A binder for this site on the bacteriophage CI repressor-like protein from Chryseobacterium defluvii has to satisfy two kinds of surface at once. One is helical and mixes charged side chains with nonpolar and aromatic ones. The other is loop, offering backbone hydrogen-bonding groups and ending in an acidic residue. All structures and outcomes described here are model predictions, and none has been measured.

Target sequence: MKTKTKYEENIERISNDFPIVRRFFTAVYHVIATENLRGFHTFCVINNLNTSNMARLTKEPHRQFPLNLLTLMVEKYNFSAHWLVTGKGPLKNND

Starting binder, a nanobody: EVQLVESGGGLVQAGGSLRLSCVASGITISGNSLAWYRQPPGNERDWVATIGQSSTEYADSVKGRFTVSRDNAKNTLYLQMNSLEPEDTATYYCWDFQEIIWGQGTLVTVSS

Predicted complex (target, then binder):
């Protein structure tokens, strides 16, 4: 029996009208996988983020998306700002 | 319409090899980052490998055994799987970071 993961469900709930938010969470889930973190809560704790507030962004993407979250992914995790903003090009800066 | 179609799955004996393909249509994959994931029976999808323009990354469980590659002229992503083990049994999906989409998957079964 195959079930969708919580991460797949969360990305699917974010409307295509909010592509930067979708890419932000795609990047977060990529970090969780590649750095072997236990889950979303762990990601939030190590980055001094409130887990409930972060989870709400998947449900209400039209509200209050803190732009410094993009800075976090670029500066700490080396994601391409170009990819985060446009979806095009390499995922990471050193690629 | 953007689509990713995986193929090449099947039944293979432990120690064997298999090459998976993922053909993209509706987009040109050159310049994009792409990934392989897998979903073992009854479990969540696990990341397997990511390929950028000049870089690759692998999950620890597949390093040294799996190689991700692409042929931009054929708009196709590949996963070469060697030294297969029963724990590699899963449905394998390709993923595109530009369109944020999955393929439909191809089943790999590794018998002991």
């Amino acid at each position: 029996m195959k079930t969708k993961t919580k991460y797949e469900e969360n990305i699917e709930r974010i409307s295509n009208d909010f592509p930067i938010v979708r890419r932000f969470f795609t990047a977060v889930y990529h970090v969780i996988a590649t750095e072997n973190l236990r889950g979303f809560h762990t990601f939030c704790v190590i980055n001094n983020l409130n887990t409930s507030n972060m989870a709400r962004l998947t449900k209400e993407p039209h509200r209050q998306f803190p732009l410094n979250l993009l800075t976090l992914m670029v500066e700490k995790y080396n994601f391409s700002a170009h990819w985060l903003v446009t979806g095009k090009g390499p995922l990471k800066n050193n690629d | 319409e953007v689509q990713l179609v995986e193929s090449g799955g099947g039944l293979v004996q432990a120690g064997g090899s298999l090459r998976l393909s993922c053909v993209a249509s509706g987009i040109t994959i050159s310049g994009n980052s792409l990934a392989w994931y897998r979903q073992p029976p009854g479990n969540e999808r696990d990341w397997v490998a990511t390929i950028g323009q000049s870089s690759t990354e692998y999950a620890d469980s597949v390093k040294g055994r799996f190689t991700v590659s692409r042929d931009n002229a054929k708009n196709t992503l590949y996963l070469q799987m060697n030294s297969l083990e029963p724990e590699d049994t899963a449905t394998y999906y390709c993923w595109d970071f530009q369109e944020i989409i999955w393929g439909q998957g191809t089943l790999v079964t590794v018998s002991s």

Residues are numbered sequentially along each chain, without an antibody numbering scheme. At the start, the binder's CDR3 lies against the target's Thr26, His30, Trp83 and Leu91, its CDR2 hydrogen-bonds to target Asp95, and its framework Arg45 forms a salt bridge with target Glu8. Each candidate is made from, and compared with, the best design so far, called the working design.

The first candidate, N32Y with S33H in CDR1, is predicted to weaken binding. Binder Asn32 only grazes target Gly89, while Ser33 packs against target Leu91 and hydrogen-bonds to its backbone. With the two rings in their place, no reliable binding arrangement emerges. Crowding is plausible, though either replacement could be responsible.

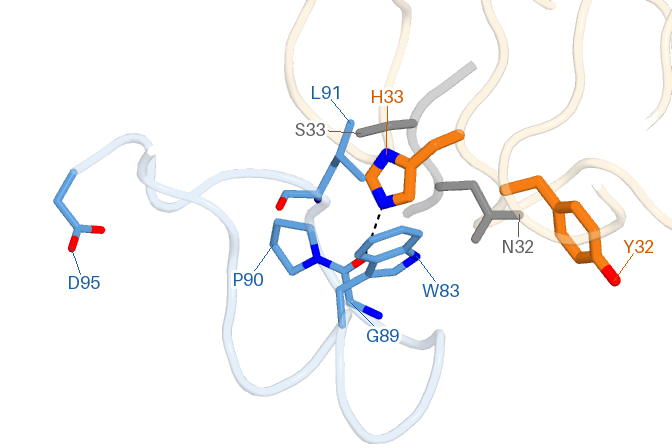
N32Y and S33H near target Gly89, Pro90 and Leu91, with old side chains in gray, new ones in orange and target residues in blue. These views use one predicted model apiece and draw its polar contacts as dashes; a bond that most other predictions lack is treated as absent in the text.

Pairing S55T in CDR2 with Q98N in CDR3 is predicted to be advantageous. Binder Thr55 gives up serine's backbone hydrogen bond to target Asp95, but keeps the side-chain bond and adds packing. Where Gln98 only brushes the target, the shorter Asn98 hydrogen-bonds to the backbone of target Gly87 and Gly89, suggesting a better-placed amide. Elsewhere, binder Glu57 gains a bond to target His30, and Phe97 loses its packing on target Trp83. The credit cannot be divided, and both replacements enter the working design.

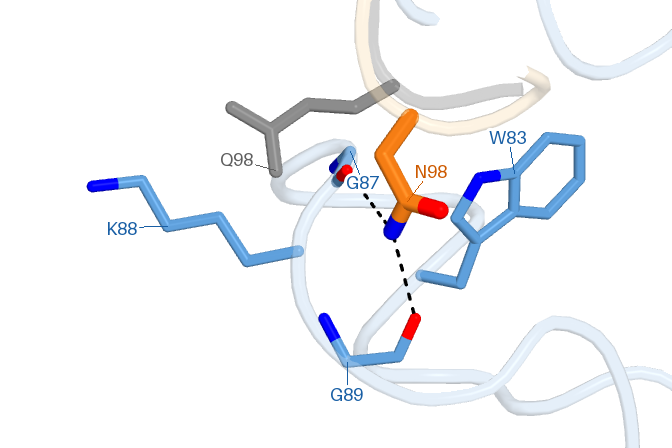
Q98N beside target Trp83, Gly87, Lys88 and Gly89.

S54R in CDR2 leaves predicted binding essentially unchanged. Arginine retains the backbone hydrogen bond to target Asp95 but loses the one from serine's hydroxyl, and no salt bridge appears. That hydroxyl seems dispensable, but with nothing gained, Ser54 stays.

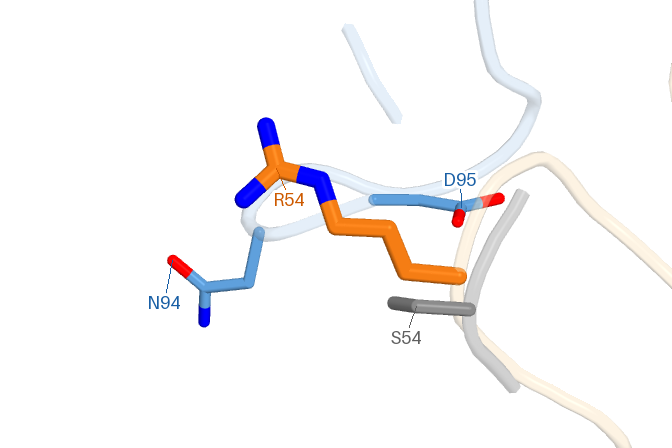
S54R beside target Asn94 and Asp95.

The combination of G52V in CDR2 and N98Y in CDR3 is strongly disfavored by the calculation. Binder Gly52 sits at the edge of target Asp95, and Asn98 bonds to the target's loop backbone. The candidate has no dependable pose, so added bulk at either position and loss of the amide all remain possible causes.

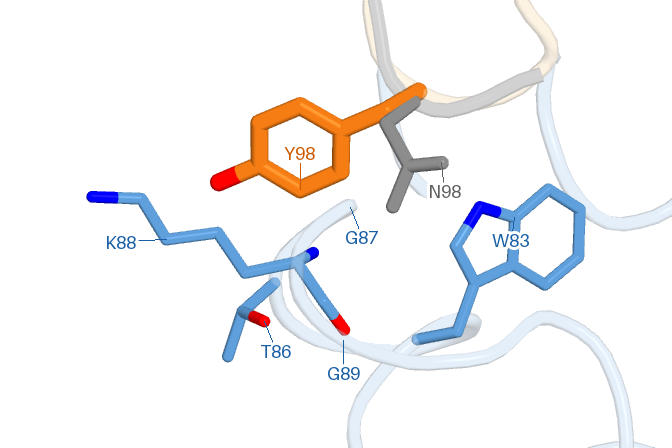
N98Y, laid onto the earlier design's pose, near target Trp83, Gly87 and Gly89.

With T50E in CDR2, the modelled interaction gets weaker. Binder Thr50 makes only marginal contact with target His30 in the working design, whereas glutamate both packs against it and hydrogen-bonds to it. However, binder Glu57 loses its own bond to His30, and Trp47 loses its packing on target Ala33. The new contact may merely displace existing ones.

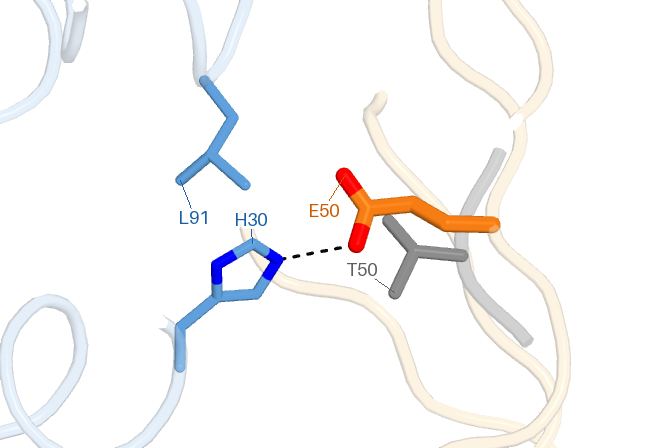
T50E beside target His30 and Leu91.

S33Y in CDR1 is predicted to be severely damaging. The small binder serine fits against target Leu91 and bonds to its backbone, but with tyrosine the model cannot settle on a complex. Together with the earlier histidine candidate, this suggests too little room for a ring.

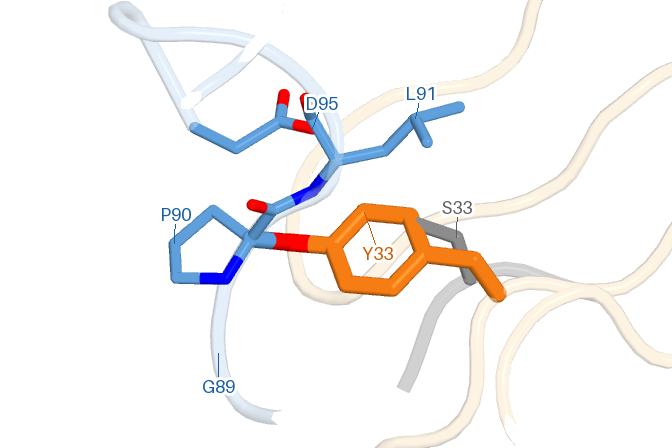
S33Y near target Gly89, Pro90 and Leu91.

When G52R and E57G are combined in CDR2, predicted binding is sharply reduced. The pair puts a long side chain where binder Gly52 skirts target Asp95 and removes the carboxylate that bonds to target His30. No credible pose remains to show which matters more.

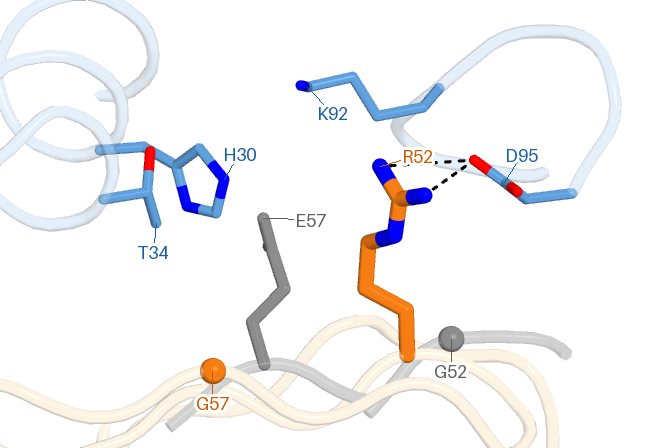
G52R and E57G near target His30, Thr34, Lys92 and Asp95.

I100F in CDR3 is predicted to strengthen binding greatly. Binder Ile100 hardly reaches target Arg22 and Thr26, while phenylalanine packs against both and extends to target Ile11. A broad ring probably covers the nonpolar parts of these helical side chains better. Binder Gln39 also regains a hydrogen bond to the backbone of target Thr3, and Thr50 takes over from Glu57 in bonding to target His30. Phe100 joins the working design.

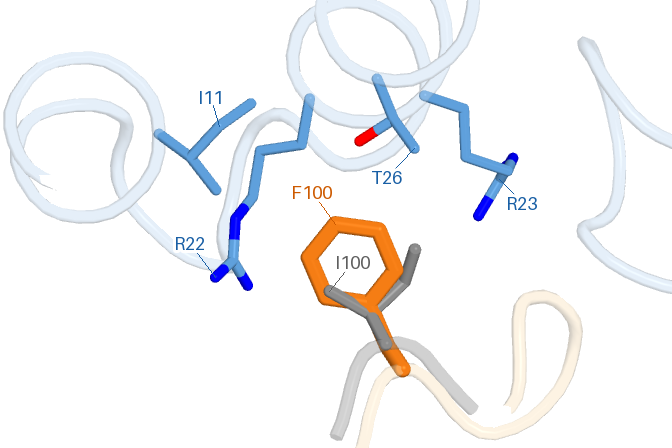
I100F among target Ile11, Arg22, Arg23 and Thr26.

Making Q53F in CDR2 together with F100I in CDR3 weakens the modelled interaction greatly. Binder Phe53 keeps glutamine's backbone bond and packing with target Asp95, but Ile100 packs only on target Thr26, leaving Ile11 and Arg22. Hydrogen bonds from binder Thr50 to target His30 and from binder Asp60 to target Asn36 also disappear. Undoing the previous gain could explain this, so Phe53 cannot be judged separately.

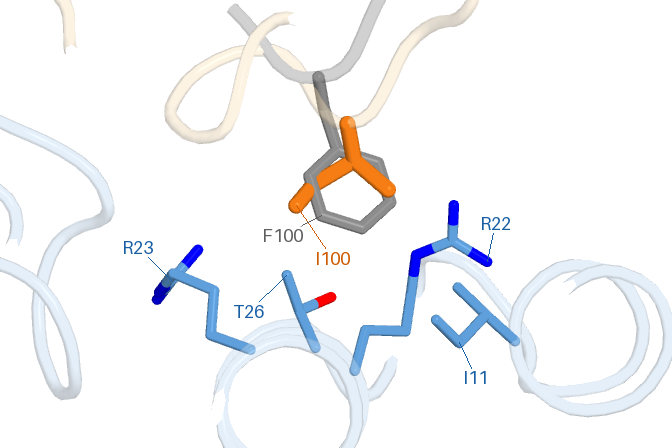
F100I among target Ile11, Arg22, Arg23 and Thr26.

On its own, G52R is heavily disfavored by the calculation. Although binder Gly52 has little contact with target Asp95, arginine here leaves no convincing complex, despite the complementary charge. As with the valine candidate, the loop may need glycine's small size or backbone freedom.

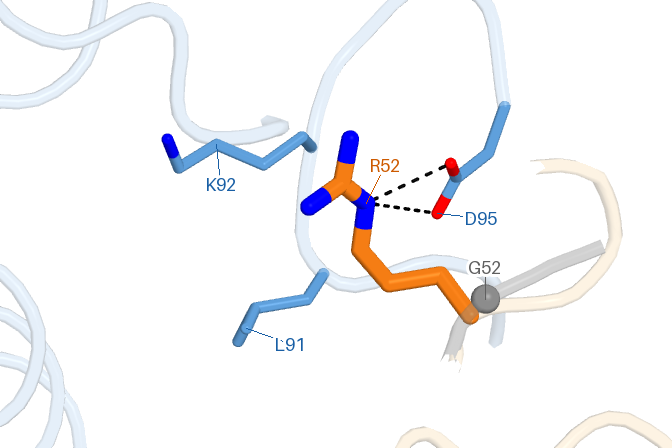
G52R near target Leu91, Lys92 and Asp95.

F100D in CDR3 is predicted to be damaging. The binder's aspartate forms a salt bridge with target Arg22 but surrenders the ring's packing on Ile11, Arg22 and Thr26. Binder Ser33 also stops packing on target Leu91, and Gln39 loses its bond to target Thr3. An exposed charge pair apparently compensates only partly for the lost coverage.

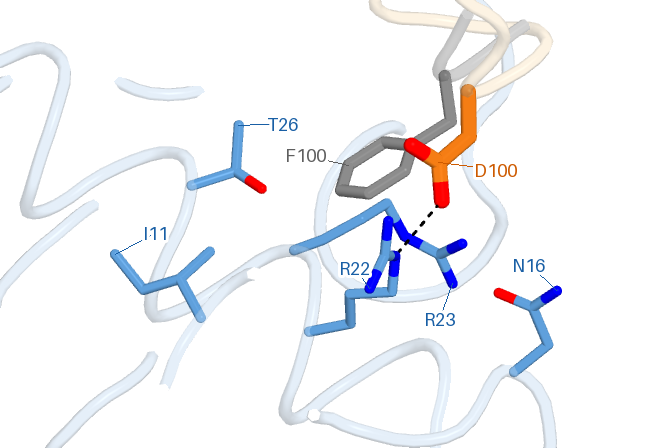
F100D near target Ile11, Arg22 and Thr26.

For G31L in CDR1 with S54D in CDR2, predicted binding falls steeply. Binder Gly31 lightly touches target Gly89 and Pro90, and leucine makes no lasting contact. Asp54 keeps the backbone bond to target Asp95 but trades serine's side-chain bond for a nearby like charge, while binder Gln53 loses its packing there. Repulsion is a reasonable inference, though the loss of glycine may contribute.

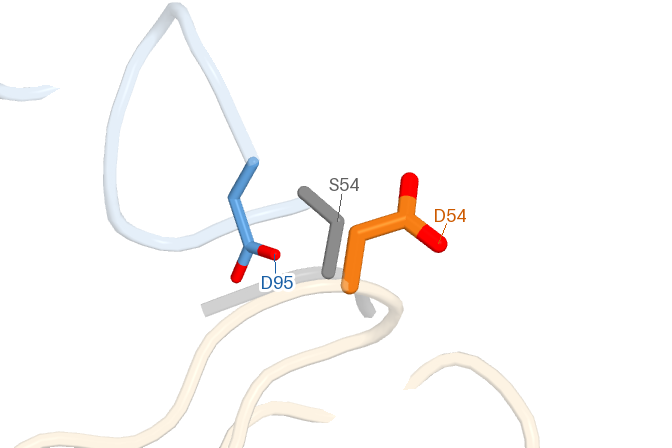
S54D beside target Asp95.

F97L in CDR3 is predicted to weaken binding substantially. Binder Phe97 packs on target Thr26, His30, Trp83 and Leu91, and its backbone hydrogen-bonds to Trp83. Leucine retains only the Leu91 contact. Binder Trp95 gains packing on target Thr26, but Glu44 leaves target Thr5 and Thr50 loses its bond to target His30. Hydrophobicity alone seems insufficient without the ring's reach.

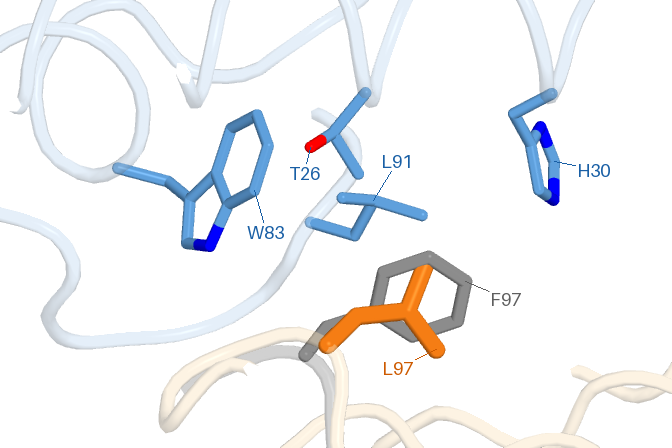
F97L among target Thr26, His30, Trp83 and Leu91.

The CDR3 pair F97V and N98P is also predicted to be very damaging. It removes both the binder ring spanning target His30 to Leu91 and the amide bonded to target Gly87 and Gly89, and proline constrains the backbone. With no trustworthy pose, these effects cannot be separated.

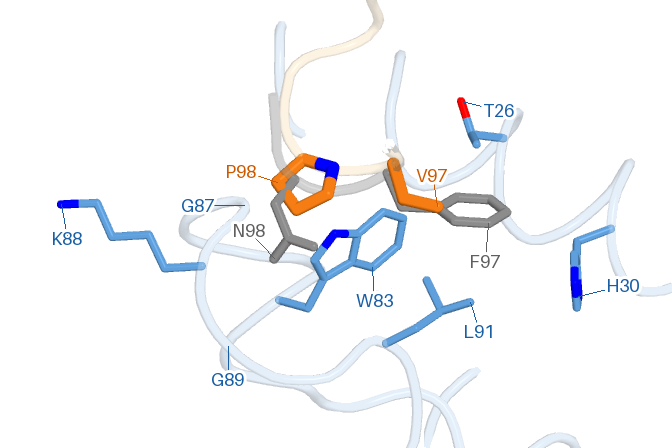
F97V and N98P, laid onto the earlier design's pose, near target His30, Trp83, Gly87 and Leu91.

With T28D in CDR1 and Q53G in CDR2, the modelled interaction gets much weaker. Binder position 28 has no persistent target contact before or after. Gly53 keeps the backbone bond to target Asp95 but loses glutamine's packing, and binder Ser54's side-chain bond and Thr55's packing there go too. CDR2 may be loosened, although the contacts cannot reveal what Asp28 contributes.

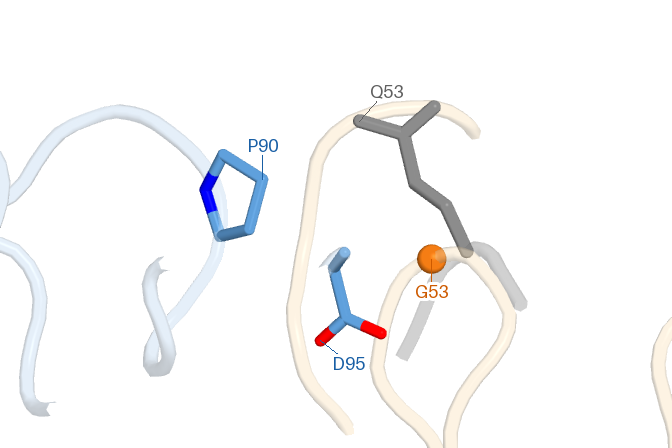
Q53G near target Pro90 and Asp95.

Combining Q53G with S54R reduces predicted binding. Binder Gly53 again loses its packing on target Asp95, while Arg54 exchanges serine's side-chain bond to Asp95 for one to the backbone of target Asn94. Since S54R was tolerated in an earlier working design, suspicion falls on Gly53.

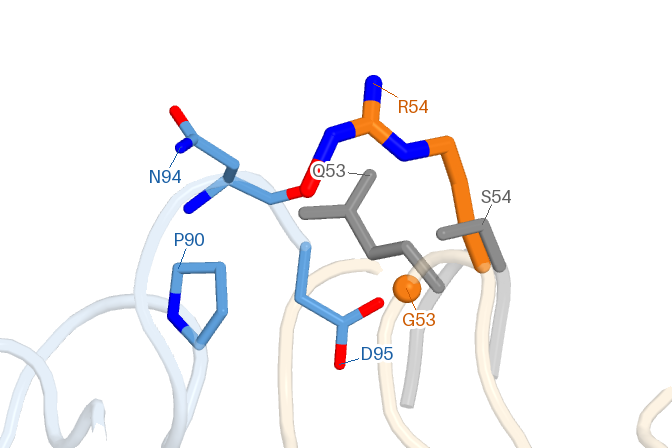
Q53G and S54R near target Pro90, Asn94 and Asp95.

S54T in CDR2 is predicted to be tolerated, with no clear gain. The binder's threonine preserves both the backbone and the hydroxyl hydrogen bonds to target Asp95, and its methyl group adds no evident contact. Ser54 is retained.

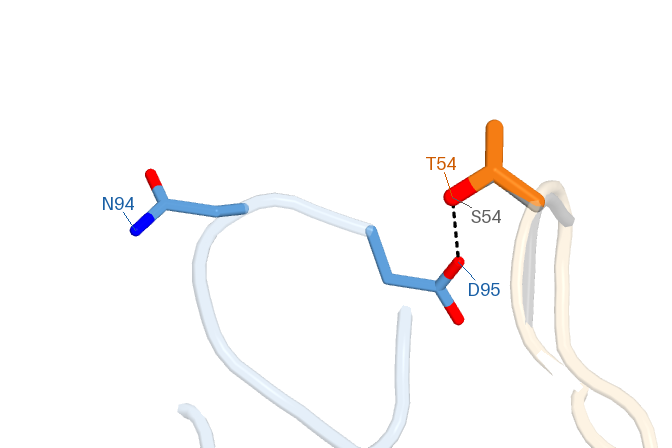
S54T beside target Asn94 and Asp95.

The best design overall carries S55T, Q98N and I100F. Its interface is modelled with confidence, and its predicted binding is greatly improved over the start.

Final sequence: EVQLVESGGGLVQAGGSLRLSCVASGITISGNSLAWYRQPPGNERDWVATIGQSTTEYADSVKGRFTVSRDNAKNTLYLQMNSLEPEDTATYYCWDFNEFIWGQGTLVTVSS

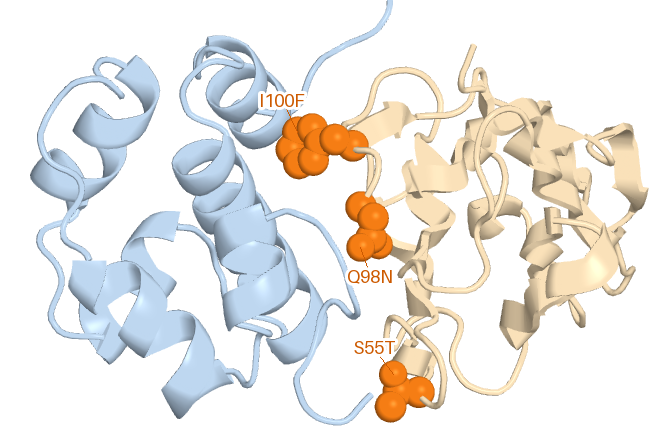
The whole final complex, with the target in pale blue, the binder in pale orange and side chains that differ from the start as orange spheres.

For this target, the predictions most clearly favor aromatic rings in the binder's CDR3: Phe97 against target Thr26, His30, Trp83 and Leu91, and Phe100 against target Ile11, Arg22 and Thr26. They also favor Asn98, facing the target's loop backbone, with Thr55, facing target Asp95, though only as a pair. Around Asp95, they support keeping binder Gln53 and a serine or threonine at 54, where arginine also appears acceptable. Binder Ser33 and Gly52 are best left small. The framework contacts, including binder Arg45 with target Glu8 and Trp47 with target Ala33 and Thr34, persist but are untested by replacement. The calculations argue against smaller side chains at binder positions 97 and 100, bulk at 33 and 52, glutamate at 50 and, less certainly, glycine at 53 or a negative charge at 54.